# Reading a minibinder's interface with a DUF739 family protein

The target is a DUF739 family protein from Gemmiger: MKGSYRELHSAIIRAGFTCSNLASAIGISPQALSHKMNGYSLFTTKEIARIGKVLNIPKNDYYTIFIEPLT

The starting design is an 82-residue minibinder: DDDDEDDDEKERELYIKLFKYFVEQVIEDMDSEEDVERYKKFKEQEKELESESDIEKAKQLLHEYFIDLILFIIEVMDKEDD

Co-folded model of the target and the binder:
Amino acid sequence: MKGSYRELHSAIIRAGFTCSNLASAIGISPQALSHKMNGYSLFTTKEIARIGKVLNIPKNDYYTIFIEPLT
Amino acid sequence: DDDDEDDDEKERELYIKLFKYFVEQVIEDMDSEEDVERYKKFKEQEKELESESDIEKAKQLLHEYFIDLILFIIEVMDKEDD
Repeated sequence: MKGSYRELHSAIIRAGFTCSNLASAIGISPQALSHKMNGYSLFTTKEIARIGKVLNIPKNDYYTIFIEPLT
Repeated sequence: DDDDEDDDEKERELYIKLFKYFVEQVIEDMDSEEDVERYKKFKEQEKELESESDIEKAKQLLHEYFIDLILFIIEVMDKEDD
């Protein structure tokens, strides 16, 4: 698990969410979200899409937010 | 050091594994002939990524192909919600 999800954290704050509220909005537990953001497991494709819709992430930001931390 | 070439190979393999990981999940949401054609496109993109030896080009391909895949999943999810 290589990078932190700094850009995801920024997007959460800018949208007015907490990590707990985001977890509820996308249908996973706060602990599951924390594990994924700390790199213990990968986001699924559907989770990435749900987060992007909830946070209104522009399409060109998805790679920076979700893939760059992995590489 | 000279391990940079080994790191590039590992990074390229990571790109391929990541894209395959995401493409595999698309299968569960497929239910039309248009979806089958999109799956074929993603599988061809996998092969192109696997054949690309330039790490910077592989990065560009992953970037482009990942966006295409996420937009497809969003489109499918919007149909299910409607």

The site combines a target loop, Leu42 to Thr44, with a helical surface running from Thr45 toward the end of the chain. It offers nonpolar side chains such as Ile48, Tyr62, Tyr63 and Ile67, along with the positively charged Lys46, Arg50, Lys53 and Lys59. The binder meets it with helices 1 and 3.

All structures and binding outcomes here come from computer prediction, and none from experiment. Each trial makes substitutions in the binder and is compared with the baseline, the best design up to that point.

## The face of helix 3

What happens when D78R reverses a charge on helix 3? Computed binding goes down. The binder's Asp78 forms a salt bridge with target Lys53, whereas arginine finds no lasting partner. Losing that attraction and bringing a positive charge toward a lysine probably explains the result.

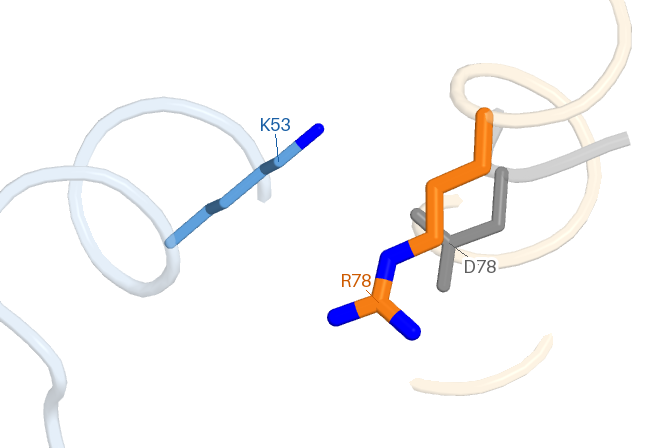
D78R beside target Lys53, with the old side chain gray, the new one orange and target residues blue. Dashes in these pictures mark polar contacts in a single prediction; only those that persist from model to model count as bonds in the text.

Does L69V, also on helix 3, make a difference? Predicted binding is about the same, and the baseline stays. Leucine rests against target Thr45, which the shorter valine only grazes, so this contact seems to contribute little.

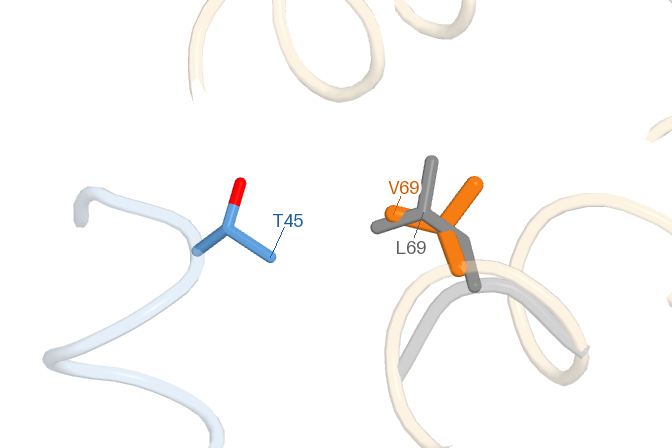
L69V beside target Thr45.

How do Q25F, L62V and F66K fare together? They bring a large predicted loss, and the binder can no longer be placed with confidence. In the baseline, its Gln25 hydrogen-bonds to target Thr45, its Leu62 touches target Tyr63, and its Phe66 lies against target Ile48, Tyr62, Tyr63 and Ile67. Putting a charged lysine into that nonpolar patch is a plausible cause, though the other two substitutions may share responsibility.

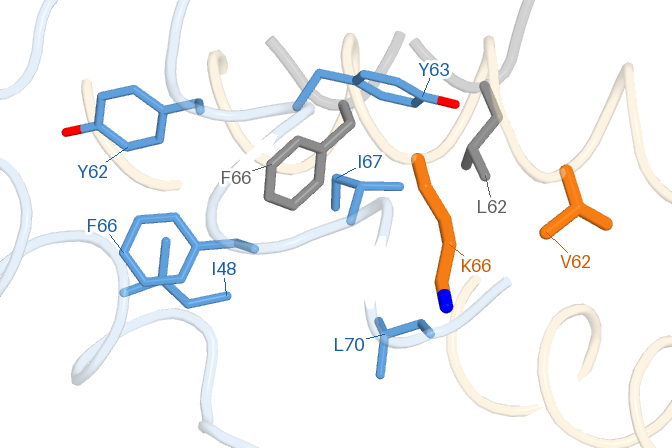
F66K and L62V with target Ile48, Tyr62, Tyr63 and Ile67.

## Helix 1 and the target loop

What follows from Y21R and F22A on helix 1, with E75K on helix 3? The design is predicted to bind worse. The binder's Tyr21 covers target Leu42 and Phe43 and hydrogen-bonds to the latter's backbone, and arginine keeps none of this. Alanine at 22 retains target Thr45 but cannot reach Ile48 or Ile67 as phenylalanine does. Position 75 makes no regular contact either way, which points toward the two lost rings.

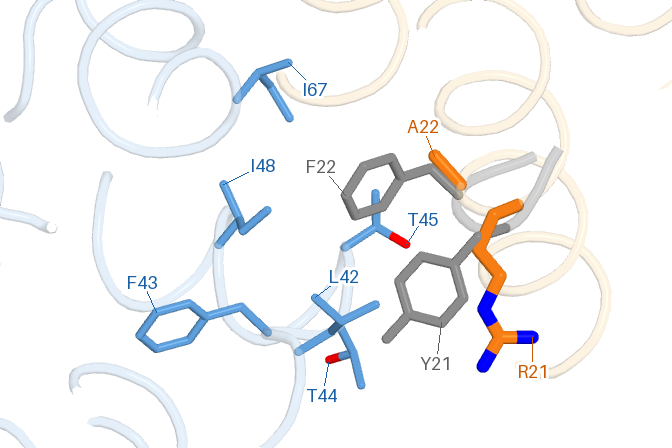
F22A and Y21R with target Leu42, Phe43, Thr45, Ile48 and Ile67.

What do L14F and Q25T do to helix 1? Their predicted effect is negative. Phenylalanine at 14 touches target Leu70 in place of Thr71. Threonine at 25 preserves glutamine's hydrogen bonds to target Thr45 but packs less extensively, keeping only Thr44. These modest shifts do not identify a cause.

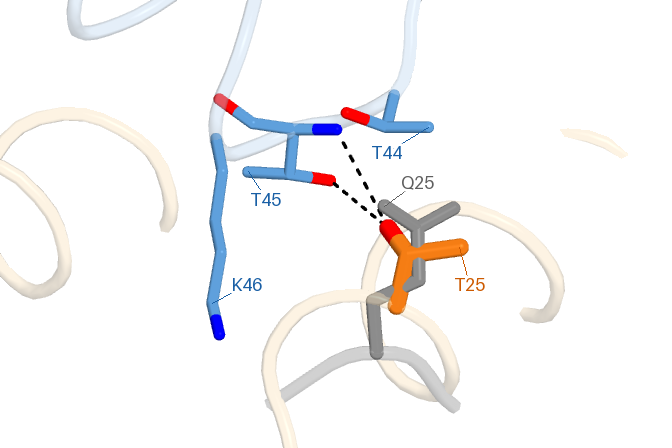
Q25T with target Thr44, Thr45 and Lys46.

What comes of trimming a helix 1 side chain with V26A? It gives a predicted gain and becomes the baseline. Valine has no persistent target contact, while alanine sits against target Thr45, perhaps because a smaller group lets the helix settle closer. The binder's Gln25 loses its hydrogen bonds to that threonine, so they appear dispensable.

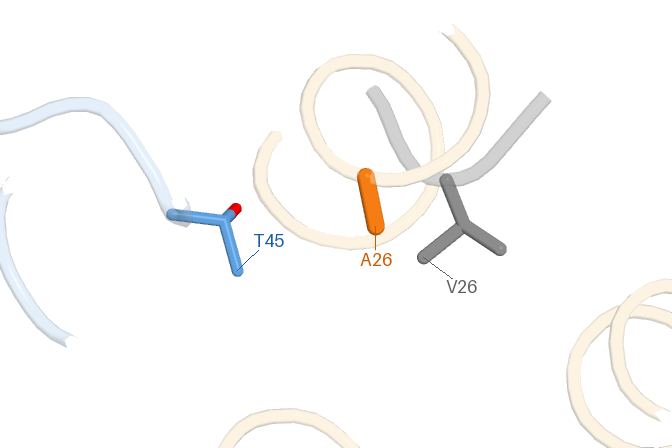
V26A beside target Thr45.

## Around target Thr45 and Ala49

How does the design respond to I70M, I73Q and D82Q? It is predicted to bind better, and all three are carried forward. Methionine at 70 keeps isoleucine's contacts with target Ile48, Ala49 and Tyr62 and adds Thr45. Glutamine at 73 spans target Thr45, Lys46 and Ala49, where the baseline's isoleucine reaches only Ala49. Position 82, in the binder's tail, stays off the interface. A flexible nonpolar chain in the groove and a polar one at its rim may fit well, but neither is tested alone.

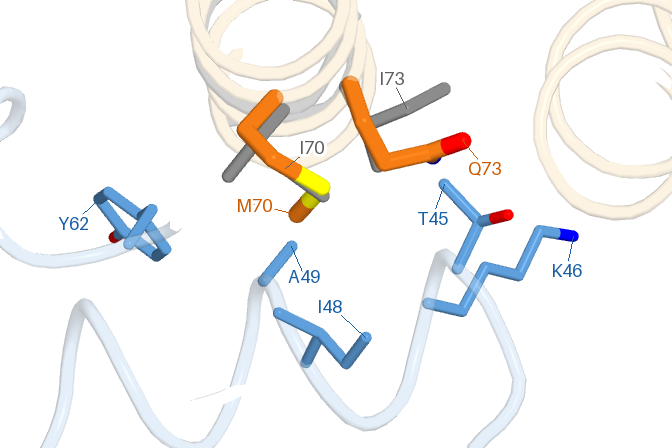
I70M and I73Q with target Thr45, Lys46, Ile48, Ala49 and Tyr62.

What is the effect of A26E on helix 1 with I74L on helix 3? The pair is inferior by the score, despite new contacts. Glutamate hydrogen-bonds to target Thr45, and leucine adds target Lys59 and Tyr62 to isoleucine's Ala49 and Lys53. Meanwhile, the binder's Phe22 and Gln25 each lose a hydrogen bond to target Thr45. A larger residue at 26 may disturb the fit there.

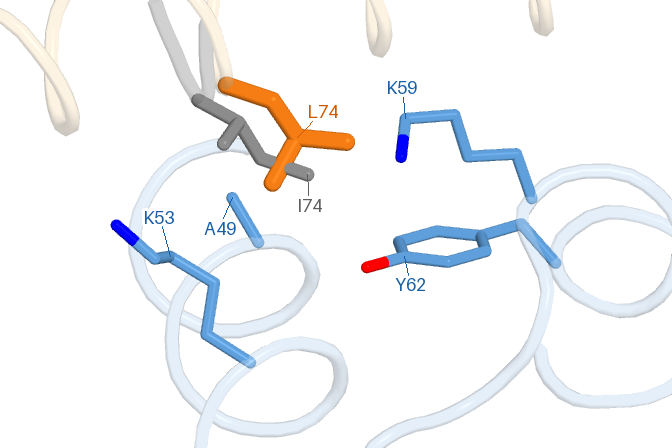
I74L with target Ala49, Lys53, Lys59 and Tyr62.

## The flanks of the site

Where do L18F, Y21R and L71M lead? Computed binding falls. Phenylalanine at 18 adds target Leu42 to leucine's contact with Leu70, and methionine at 71 lies along target Lys59 much as leucine does. Arginine at 21 touches target Leu42 but gives up tyrosine's hydrogen bond to the Phe43 backbone. This second setback involving Y21R suggests that tyrosine suits the loop, although both trials include other changes.

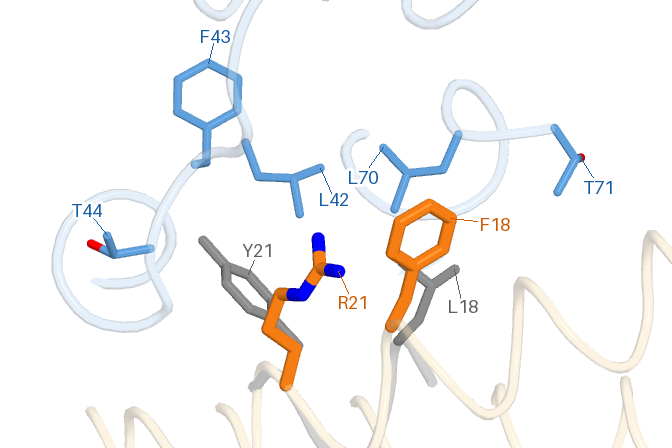
L18F and Y21R with target Leu42, Phe43 and Leu70.

Do the conservative substitutions M77L and D78E matter on helix 3? They do, with a predicted loss. Leucine keeps methionine's contacts with target Ala49 and Arg50, but glutamate fails to keep the salt bridge to target Lys53. Since it has the same charge as aspartate, side-chain length seems to matter at 78 too.

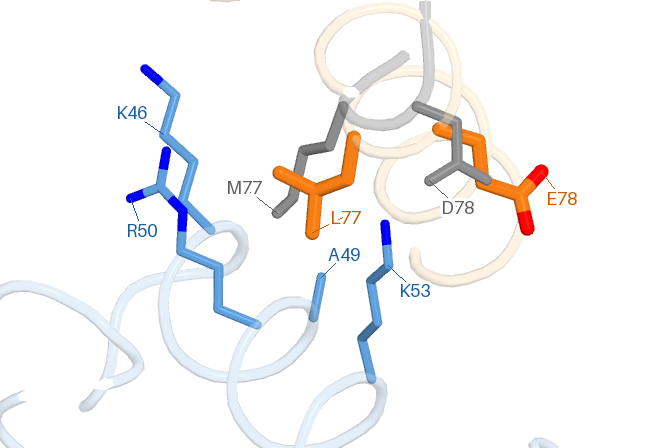
M77L and D78E with target Ala49, Arg50 and Lys53.

What about L62F and I67M, earlier in the same helix? This design is superior by the score and becomes the baseline. Phenylalanine at 62 reaches target Ile67 as well as Tyr63, while methionine at 67 keeps isoleucine's contact with target Lys59. The binder's Tyr21 also moves its hydrogen bond from the backbone of target Phe43 to that of Leu42. Wider coverage of the nonpolar patch is a reasonable explanation, though the two substitutions cannot be separated.

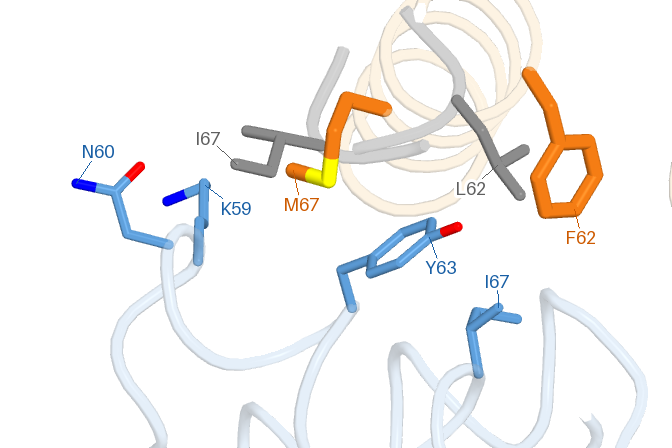
L62F and I67M with target Lys59, Tyr63 and Ile67.

## The nonpolar patch and its charged rim

What results from F66M, M70K and E80F on helix 3? The design is predicted to bind far worse. Methionine at 66 holds target Tyr63 and Ile67 but lets go of Ile48 and Tyr62. Lysine at 70 abandons those same two residues, along with target Thr45 and Ala49. Phenylalanine at 80 leans on target Lys46, which glutamate only brushes. Uncovering the target's Ile48 and Tyr62 from both positions at once probably outweighs that addition.

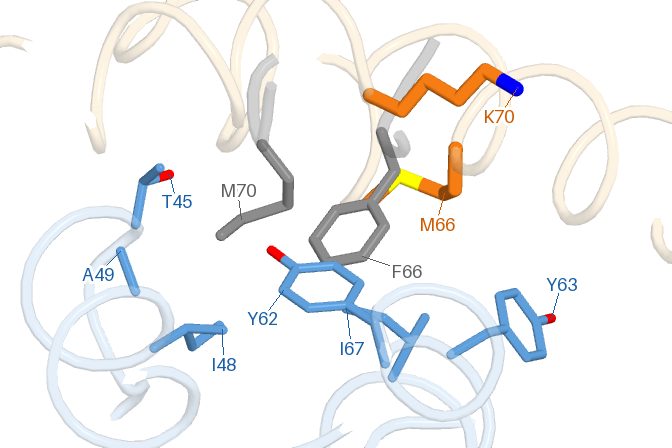
F66M and M70K with target Thr45, Ile48, Ala49, Tyr62, Tyr63 and Ile67.

How is the double charge reversal E80K and D81K received? The predicted effect is negative. In the baseline, the binder's Asp81 forms salt bridges with target Arg50 and Lys53, and its Glu80 skims target Lys46 and Arg50. Lysine at 80 finds no partner, and lysine at 81 sits near the like-charged Lys53. Attraction appears to give way to repulsion.

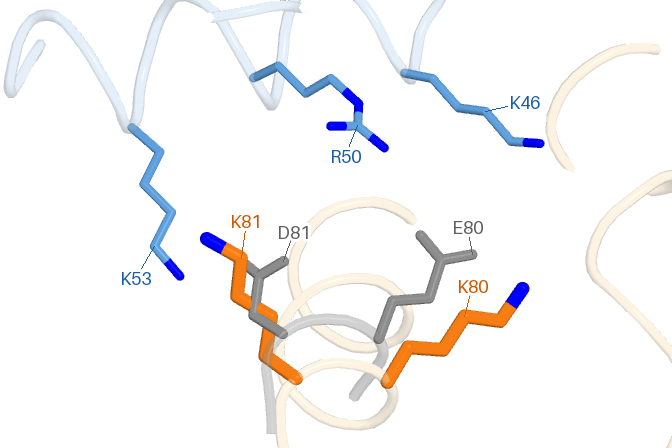
D81K and E80K with target Lys46, Arg50 and Lys53.

What changes with A26I and D29E on helix 1 and Q73L on helix 3? Computed binding goes down. Isoleucine at 26, like alanine in this baseline, makes only marginal contact with target Thr45, and glutamate at 29 preserves the salt bridge to target Lys46. Leucine at 73 loses glutamine's contact with that lysine and its hydrogen bond to Thr45. The missing polar group may be responsible, as may the extra bulk at 26.

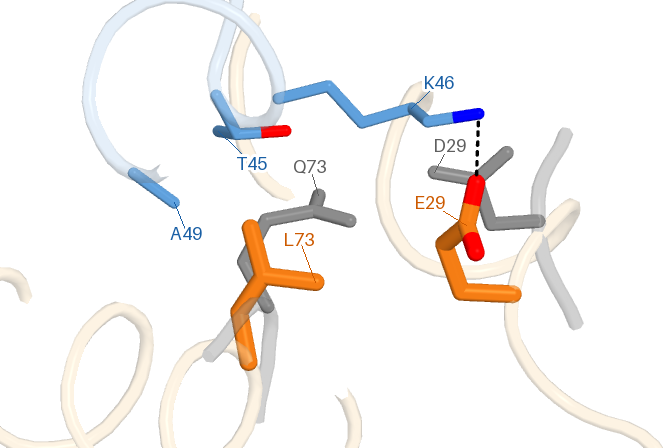
Q73L and D29E with target Thr45, Lys46 and Ala49.

What if M67I and M77Q replace two methionines on helix 3? The result is a predicted loss. Isoleucine at 67 only skirts target Lys59 and Tyr62, whereas methionine lies against the lysine. Glutamine at 77 keeps target Ala49 and Arg50 but drops Lys53. Methionine's long, nonpolar chain may be better at nestling against the hydrocarbon stems of these lysines.

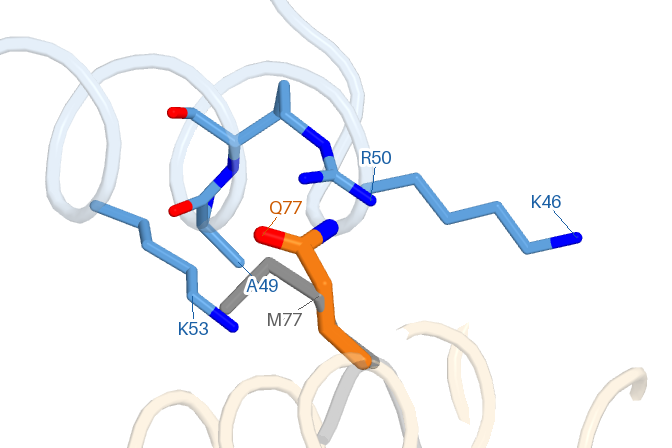
M77Q with target Ala49, Arg50 and Lys53.

How do D7R on helix 1 and L71D on helix 3 turn out? Computed binding goes up, and both enter the baseline. Leucine at 71 simply rests against target Lys59, while aspartate forms a salt bridge with it. The binder's Glu80 also gains a bridge to target Arg50. Position 7 has no sustained target contact before or after, so the new charge pairs are the likelier explanation, though D7R could act indirectly.

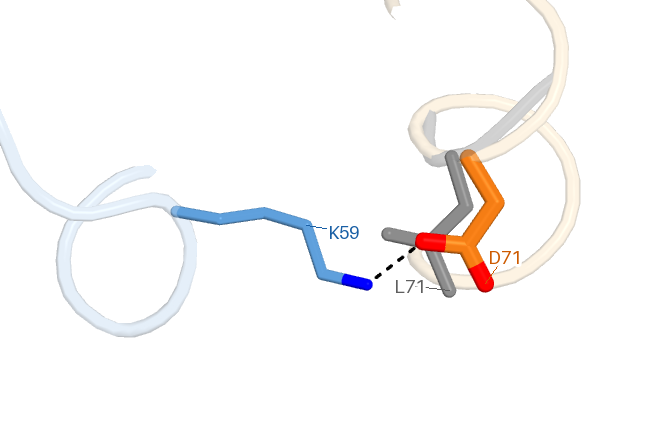
L71D beside target Lys59.

## What the target wants from a binder

The best design overall carries D7R, V26A, L62F, I67M, I70M, L71D, I73Q and D82Q. It is predicted to bind far better than the starting design, with a confidently modelled interface.

Its sequence is: DDDDEDRDEKERELYIKLFKYFVEQAIEDMDSEEDVERYKKFKEQEKELESESDIEKAKQLFHEYFMDLMDFQIEVMDKEDQ

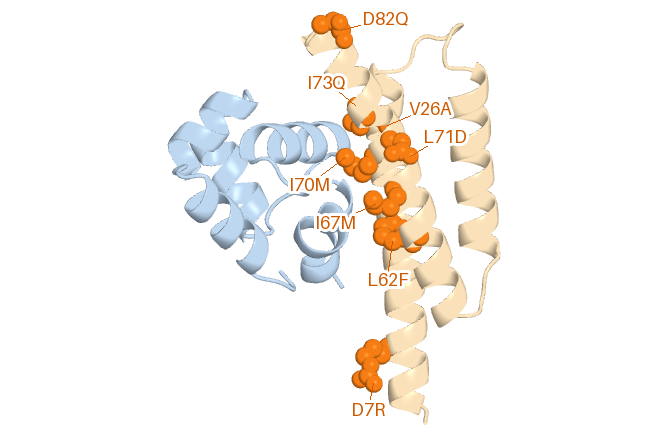
The final complex, with the target pale blue, the binder pale orange and side chains that differ from the start shown as orange spheres.

The predictions favor a nonpolar center, with binder Phe22, Phe62, Phe66 and Met70 together covering target Ile48, Tyr62, Tyr63 and Ile67. On helix 1, they favor Tyr21 against the target loop and a small alanine at 26. On helix 3, they favor a polar Gln73 beside target Thr45 and methionines at 67 and 77 along the target's lysines.

Around that center, the modelled interface pairs acids with the target's positive charges: binder Asp29 with Lys46, Asp71 with Lys59, Asp78 with Lys53, Glu80 with Arg50, and Asp81 with both Arg50 and Lys53.

Most of these preferences are inferred from grouped substitutions, with only V26A, D78R and L69V tested alone. With that caution, the predictions argue against lysine at 66 or 70, removing the rings at 21, 22 or 66, enlarging residue 26, lengthening Asp78, and placing positive charges at 78, 80 or 81.